Target, the bacterial ATP-dependent zinc metalloprotease FtsH: MMIVVNLGAIVSSKLGETSKNLSKIFRSAAAEDCIIFIDEFDSLGKVRDYSQDHGEMKRVVNTILQLFDYLPQSSIVIAATNQKEMLDEALLRRFDFSIGFELPNDKQIKDLIQLLLKEGKFVFDNQSKANKIIKSAIGLSYFSIQKTLITTIKRSLFAKDKNDNPFVVPKIKTSVWEELVKNEKKALDI

Starting nanobody, numbered sequentially along the chain rather than by an antibody scheme: EVQLVESGGGLVQPGGSLRLSCAASGYTDPPLYTGWYRQAPGKGREFVAAIDTGGGTNYADSVKGRFTISRDNSKNTVYLQMNSLRAEDTAVYYCAALIYSDGLRLYWGQGTQVTVSS

The predicted pose of the binder on its target:
Amino acid sequence: MMIVVNLGAIVSSKLGETSKNLSKIFRSAAAEDCIIFIDEFDSLGKVRDYSQDHGEMKRVVNTILQLFDYLPQSSIVIAATNQKEMLDEALLRRFDFSIGFELPNDKQIKDLIQLLLKEGKFVFDNQSKANKIIKSAIGLSYFSIQKTLITTIKRSLFAKDKNDNPFVVPKIKTSVWEELVKNEKKALDI
Amino acid sequence: EVQLVESGGGLVQPGGSLRLSCAASGYTDPPLYTGWYRQAPGKGREFVAAIDTGGGTNYADSVKGRFTISRDNSKNTVYLQMNSLRAEDTAVYYCAALIYSDGLRLYWGQGTQVTVSS
Repeated sequence: MMIVVNLGAIVSSKLGETSKNLSKIFRSAAAEDCIIFIDEFDSLGKVRDYSQDHGEMKRVVNTILQLFDYLPQSSIVIAATNQKEMLDEALLRRFDFSIGFELPNDKQIKDLIQLLLKEGKFVFDNQSKANKIIKSAIGLSYFSIQKTLITTIKRSLFAKDKNDNPFVVPKIKTSVWEELVKNEKKALDI
Repeated sequence: EVQLVESGGGLVQPGGSLRLSCAASGYTDPPLYTGWYRQAPGKGREFVAAIDTGGGTNYADSVKGRFTISRDNSKNTVYLQMNSLRAEDTAVYYCAALIYSDGLRLYWGQGTQVTVSS
């Protein structure tokens, strides 16, 4: 049995109800072997934006720590976060493993682009410039890089095509992609 | 297998209206982009209008204010409402969709004729 918990949604509704709802979920899970997947686990750190009630946040964290003790040894808890540094250290210590997904390097960005373009016959209008853009994209997430490339392809499709064949796939405009990568890095302050 | 089927073309008088449809099937993920292109005899292919997954629209300058692209997700259909039609709008209109399956691919429909004539 698998139970999926979106912690961001639970925390944003009501903190008082958060402890109660979590207790209910974990007690149900303790009755049998299950997989509990907790998404947005860093939402507990984001509650510091409600600076008036640090005691409520500590109580939620302590409730979670106690609830982990209720689970059978055969049950599995998977927690996902994109902001590990915002998590309470006591929560982190309760996990047996931590798997980091790092931002892509230039080889991995190249592999992503190959994956995205492989069967569609899209080619860049300037491969040398595309290679430079890949290096400049270091620091961006897989999602951001994919978004910039897809948006570039969409914009490349807007151009008036002088080719009489309506089925020709236009080349990806590297000038557009370069601008979008620069803008994405600027928006993320990196 | 991805299929795009255009319909709604025909003969219309100047100033008239037509509504083109592009029905899409055979994909697992919704199109990232669906667009209309047109090609008049002896001319190159021209972008007309597009709608993306988020509902963002783009129009060629020659059709802004006269044409409207829209989508009905329940029918997997994209529409091109063409108002105030002119002789220069005469062309074969093609639907195209950018779809991720095993990589990004651009798919095309067969085309539908629009003729604007007195």

The site comprised a helical face of the target, including L116, K118, I150, I153, K154, L157 and F158, and the adjoining loops around F122 and D161 to P170. The binder's CDRs lay mainly against the helical face, while its framework reached the loop carrying target P166 and F167. All structures and binding outcomes here were predicted, and none was measured. Each variant was made from, and compared with, the best design up to that point, called the baseline.

The first variant combined L32→A and Y33→L in CDR1. Binder L32 had rested on target I150 and made a backbone hydrogen bond to K154, while Y33 lay against K154, L157 and F158. When these edits were introduced, predicted binding improved, and both entered the baseline. L33 kept the tyrosine's partners, whereas A32 only grazed K154, and backbone bonds to target D161 and G120 disappeared. Leucine may fit this greasy patch better, but neither edit was tested alone.

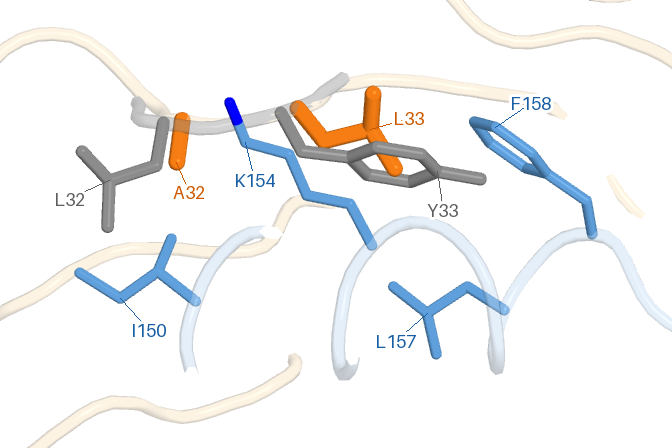
Y33→L and L32→A beside target I150, K154, L157 and F158, with old side chains gray, new ones orange and target residues blue. Only one of the repeated predictions is pictured each time, with dashes for its possible hydrogen bonds; the text counts only contacts that most of the models share.

Next came L33→Q, at the contact with target K154, L157 and F158, together with G103→L in CDR3, where glycine skimmed target L115, L116 and K118. The resulting interface was predicted to be far worse than the baseline's. No reliable pose emerged. A polar amide on a hydrophobic patch, crowding at 103, or both could have been responsible.

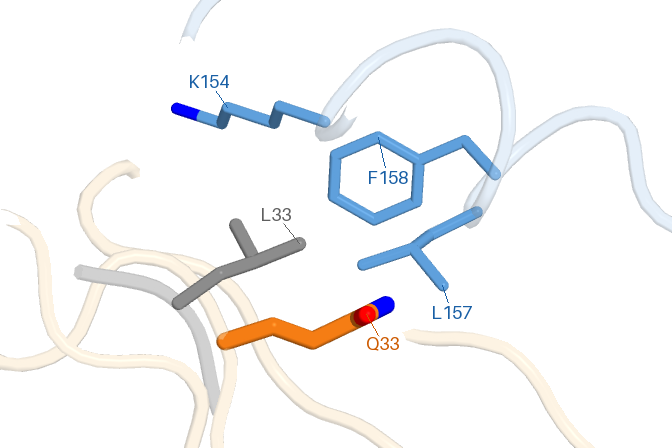
L33→Q with target K154, L157 and F158.

L104→R and L106→I altered two CDR3 leucines. L104 had shared a backbone hydrogen bond with target L116 and touched I153, and L106 had leaned on L157. According to the prediction, this variant bound far worse than the baseline. It could not be placed with confidence. A charge among hydrophobic residues is a plausible cause, although branching near the backbone at 106 may also have mattered.

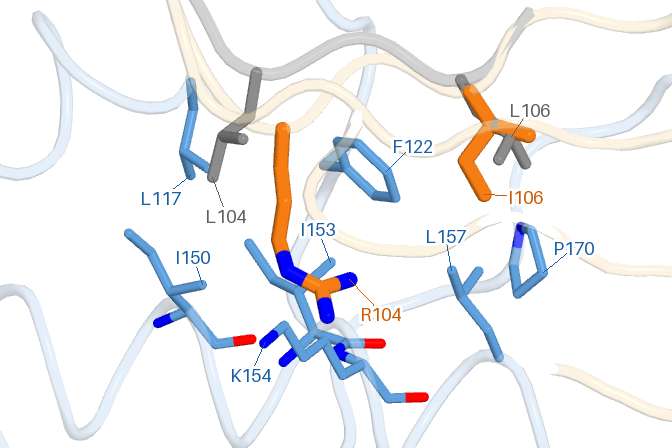
L104→R and L106→I laid onto the baseline pose, near target F122, I150, I153 and L157.

G103→W changed only the glycine lying lightly against target L115, L116 and K118. Carrying it, the binder was expected to be far weaker. The model found no dependable pose, suggesting that the loop lacks room for an indole or needs a backbone shape that glycine adopts easily.

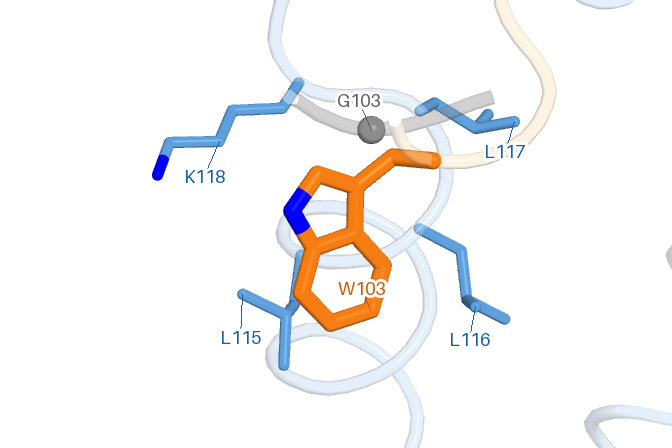
G103→W laid onto the baseline pose, beside target L115, L116, L117 and K118.

N58→M and Y100→M replaced a CDR2 asparagine resting on target F158 and a CDR3 tyrosine brushing L115 and L116. With these edits, the modelled hold on the target was essentially unchanged, and the baseline stayed. M58 still met F158, and M100 settled against L116. Binder L104 regained its backbone bond with target G120, but D102 lost its salt bridge to target K118, so small gains and losses may have cancelled.

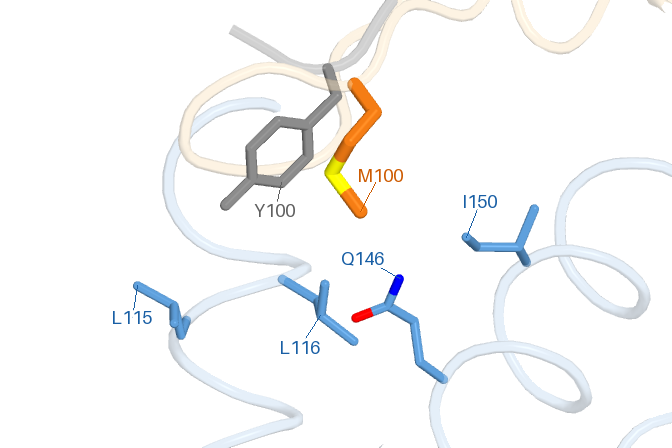
Y100→M near target L115, L116, Q146 and I150.

L33→F revisited the contact with target K154, L157 and F158, alongside R105→G, which removed a side chain lying on target E119 and G120. When the pair was introduced, predicted binding declined sharply. F33 no longer reached F158, and G105 only grazed target F122. A new salt bridge from binder D52 to target K154 did not compensate. Poorer packing at 33 or a floppier CDR3 could each have contributed.

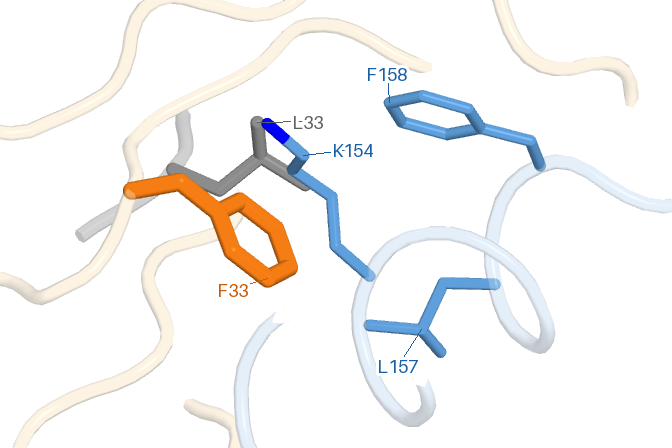
L33→F with target K154, L157 and F158.

L33→T changed that same leucine, spanning target K154, L157 and F158, on its own. The computed interface was far worse than the baseline's. T33 retained only K154, and binder D102 lost its salt bridge. Threonine was probably too short and polar to cover L157 and F158, as both leucine and the original tyrosine had done.

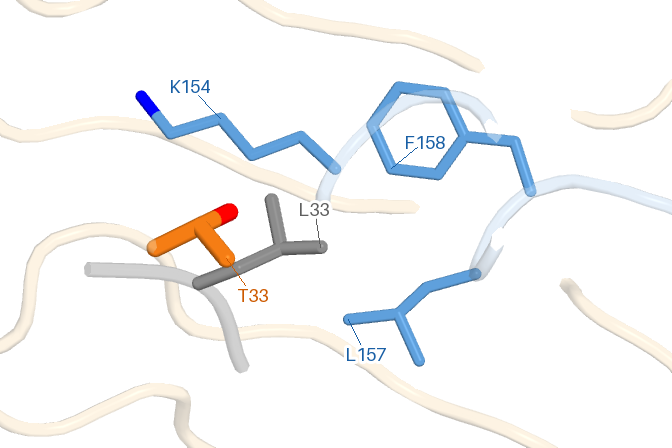
L33→T with target K154, L157 and F158.

A32→I enlarged the alanine that had just reached target K154. The prediction had this variant binding better, and it became the baseline. I32 packed against K154, and binder D52 formed a salt bridge with the same lysine. Isoleucine plausibly supported the lysine's hydrocarbon stem while leaving its charged tip available.

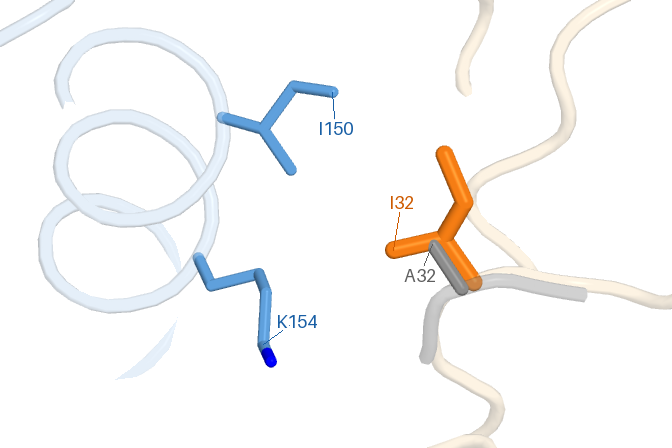
A32→I beside target I150 and K154.

N58→H put an imidazole where asparagine had touched target F158. Carrying it, the binder was predicted to be no different in strength, and the edit was not kept. H58 met the same phenylalanine, so the ring apparently added little.

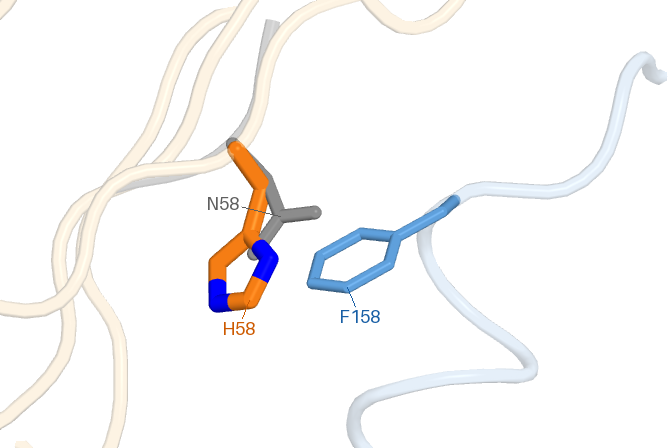
N58→H beside target F158.

A50→N changed a CDR2 alanine at the fringe of target F158. With this edit, the modelled hold loosened. N50 was still only marginally in contact, while binder L33 lost F158 and D52 lost its bridge to target K154. The larger, polar side chain may have disturbed its neighbours' packing.

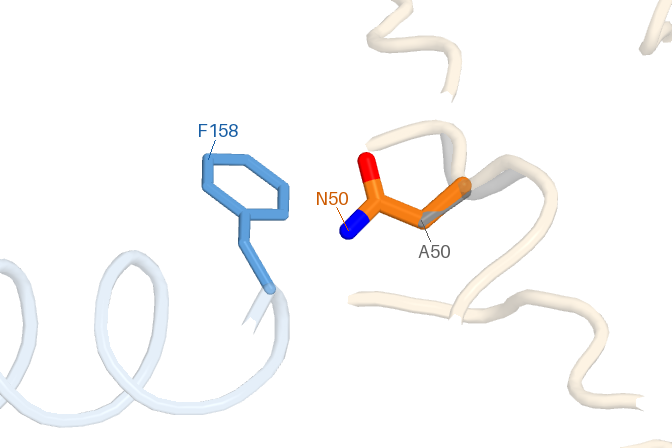
A50→N beside target F158.

N58→H returned with L106→M, at positions that had touched target F158 and L157, respectively. When both were introduced, predicted binding held steady, so the baseline remained. H58 stayed on F158, and M106 extended beyond L157 to target F122 and V169. A flexible hydrophobic chain seemed acceptable here, though its extra reach brought no clear gain.

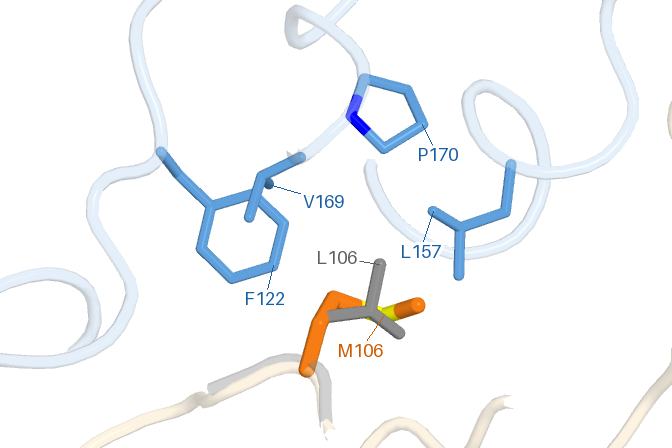
L106→M among target F122, L157, V169 and P170.

Another variant paired N58→H, at the F158 contact, with D102→G, removing the aspartate that bridged to target K118. Its predicted interface was about equal to the baseline's, and it was not adopted. G102 merely skimmed target L115, while binder L104 gained target F122 and R105 lost E119. The salt bridge appeared dispensable, perhaps because water competes for such charges.

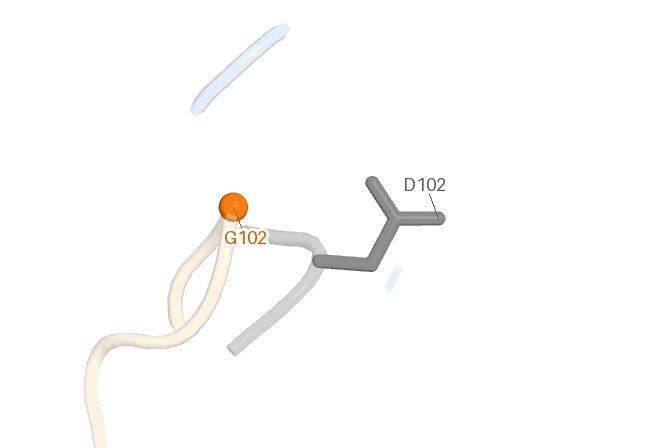
D102→G with the baseline binder laid onto the variant's pose, and no target residue close enough to be drawn.

L98→M and L106→D targeted CDR3 leucines, the former lying on target F122, I153 and L157 and the latter on L157. According to the prediction, the variant bound far worse. No trustworthy pose was obtained. Since methionine had been tolerated at 106, a carboxylate against this hydrophobic surface is the likelier culprit, but L98→M was never tested separately.

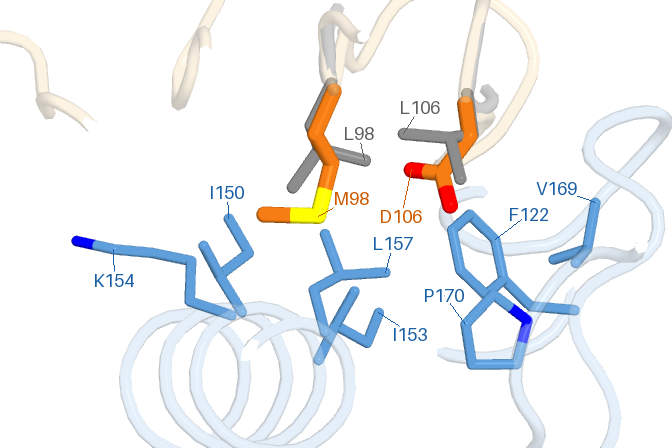
L98→M and L106→D laid onto the baseline pose, near target F122, I153, L157 and V169.

T34→D, at a CDR1 position with no consistent target contact, was combined with N58→H beside target F158. Carrying these edits, the binder was expected to be about as strong as the baseline, which was retained. D34 stayed clear of the target and H58 kept F158. Binder R45 picked up target P170, and D52 lost its bridge to K154, suggesting that this bridge was not essential either.

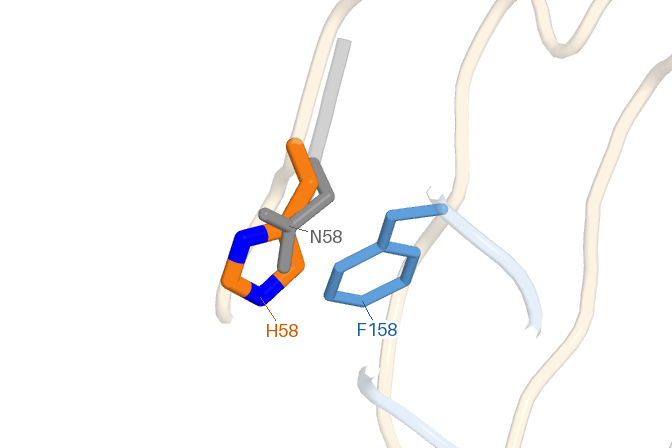
N58→H next to target F158.

G103→D and L104→F changed the glycine skimming target L115 and L116 and the leucine whose backbone bonded to L116. With these edits, the predicted hold loosened greatly. The pose became too uncertain to interpret. Every variant replacing G103 had fared this way, consistent with a need for glycine, although F104 may have added to the damage.

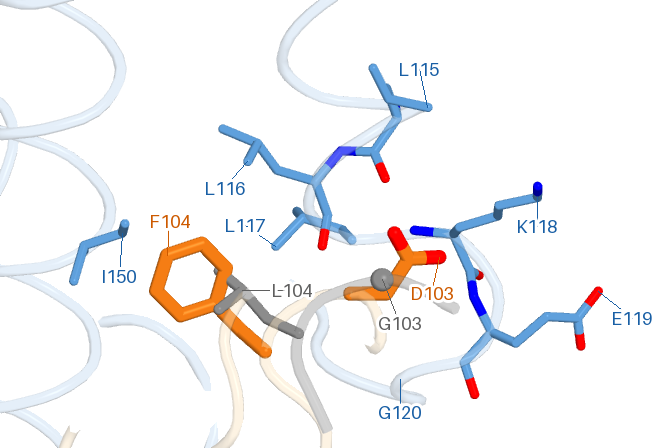
G103→D and L104→F laid onto the baseline pose, near target L115, L116, K118, G120 and I150.

I32→Y and N58→R replaced the residues resting on target K154 and F158, respectively. When they were introduced, predicted binding declined. Y32 met target I150 instead of K154, while R58 kept F158. Binder L33 lost target L157, D52 lost its salt bridge, and R45 lost a backbone bond with target N163. The bulky ring may have displaced CDR1, but the arginine's share is unknown.

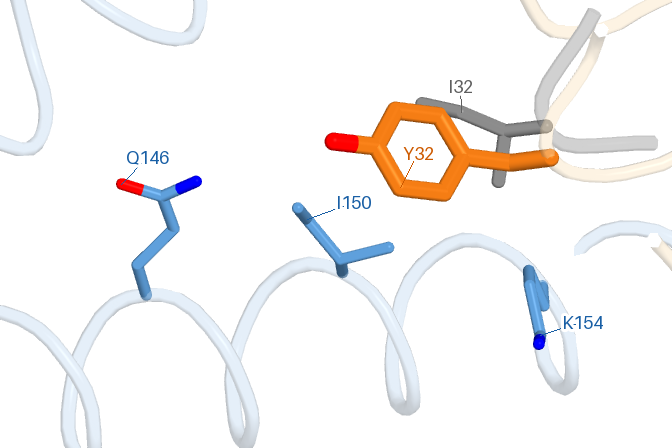
I32→Y near target Q146, I150 and K154.

The best design overall differed from the start by L32→I and Y33→L. It was predicted to bind better than the starting nanobody, with moderate confidence in its interface.

Final sequence: EVQLVESGGGLVQPGGSLRLSCAASGYTDPPILTGWYRQAPGKGREFVAAIDTGGGTNYADSVKGRFTISRDNSKNTVYLQMNSLRAEDTAVYYCAALIYSDGLRLYWGQGTQVTVSS

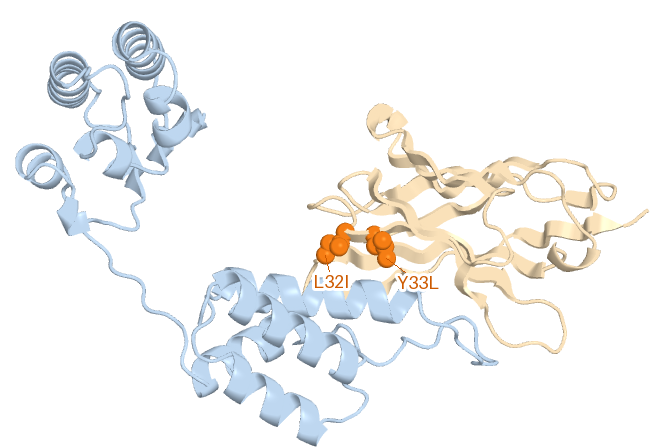
The whole final complex, with the target pale blue, the binder pale orange and the side chains that differ from the start as orange spheres.

For this target, the predictions favor medium-sized aliphatic side chains against the helical face: binder I32 on the stem of target K154, and L33 across K154, L157 and F158. In CDR3, they favor keeping G103, L104 with its backbone bond to target L116, L98 against F122, I153 and L157, and leucine or methionine at 106. Binder Y37, Q39, R45, Y94 and W108 provided hydrogen bonds and packing along target L157 and the D161 to V168 loop, but were never edited, so their importance is untested.

Binder position 58 tolerated histidine or methionine, and the salt bridges from D52 and D102 seemed optional. The predictions argue against a short polar residue at 33, asparagine at 50 and replacing G103. Less certainly, because these edits came in pairs, they also disfavor charges at 104 or 106, a bulky aromatic at 32 and glycine at 105.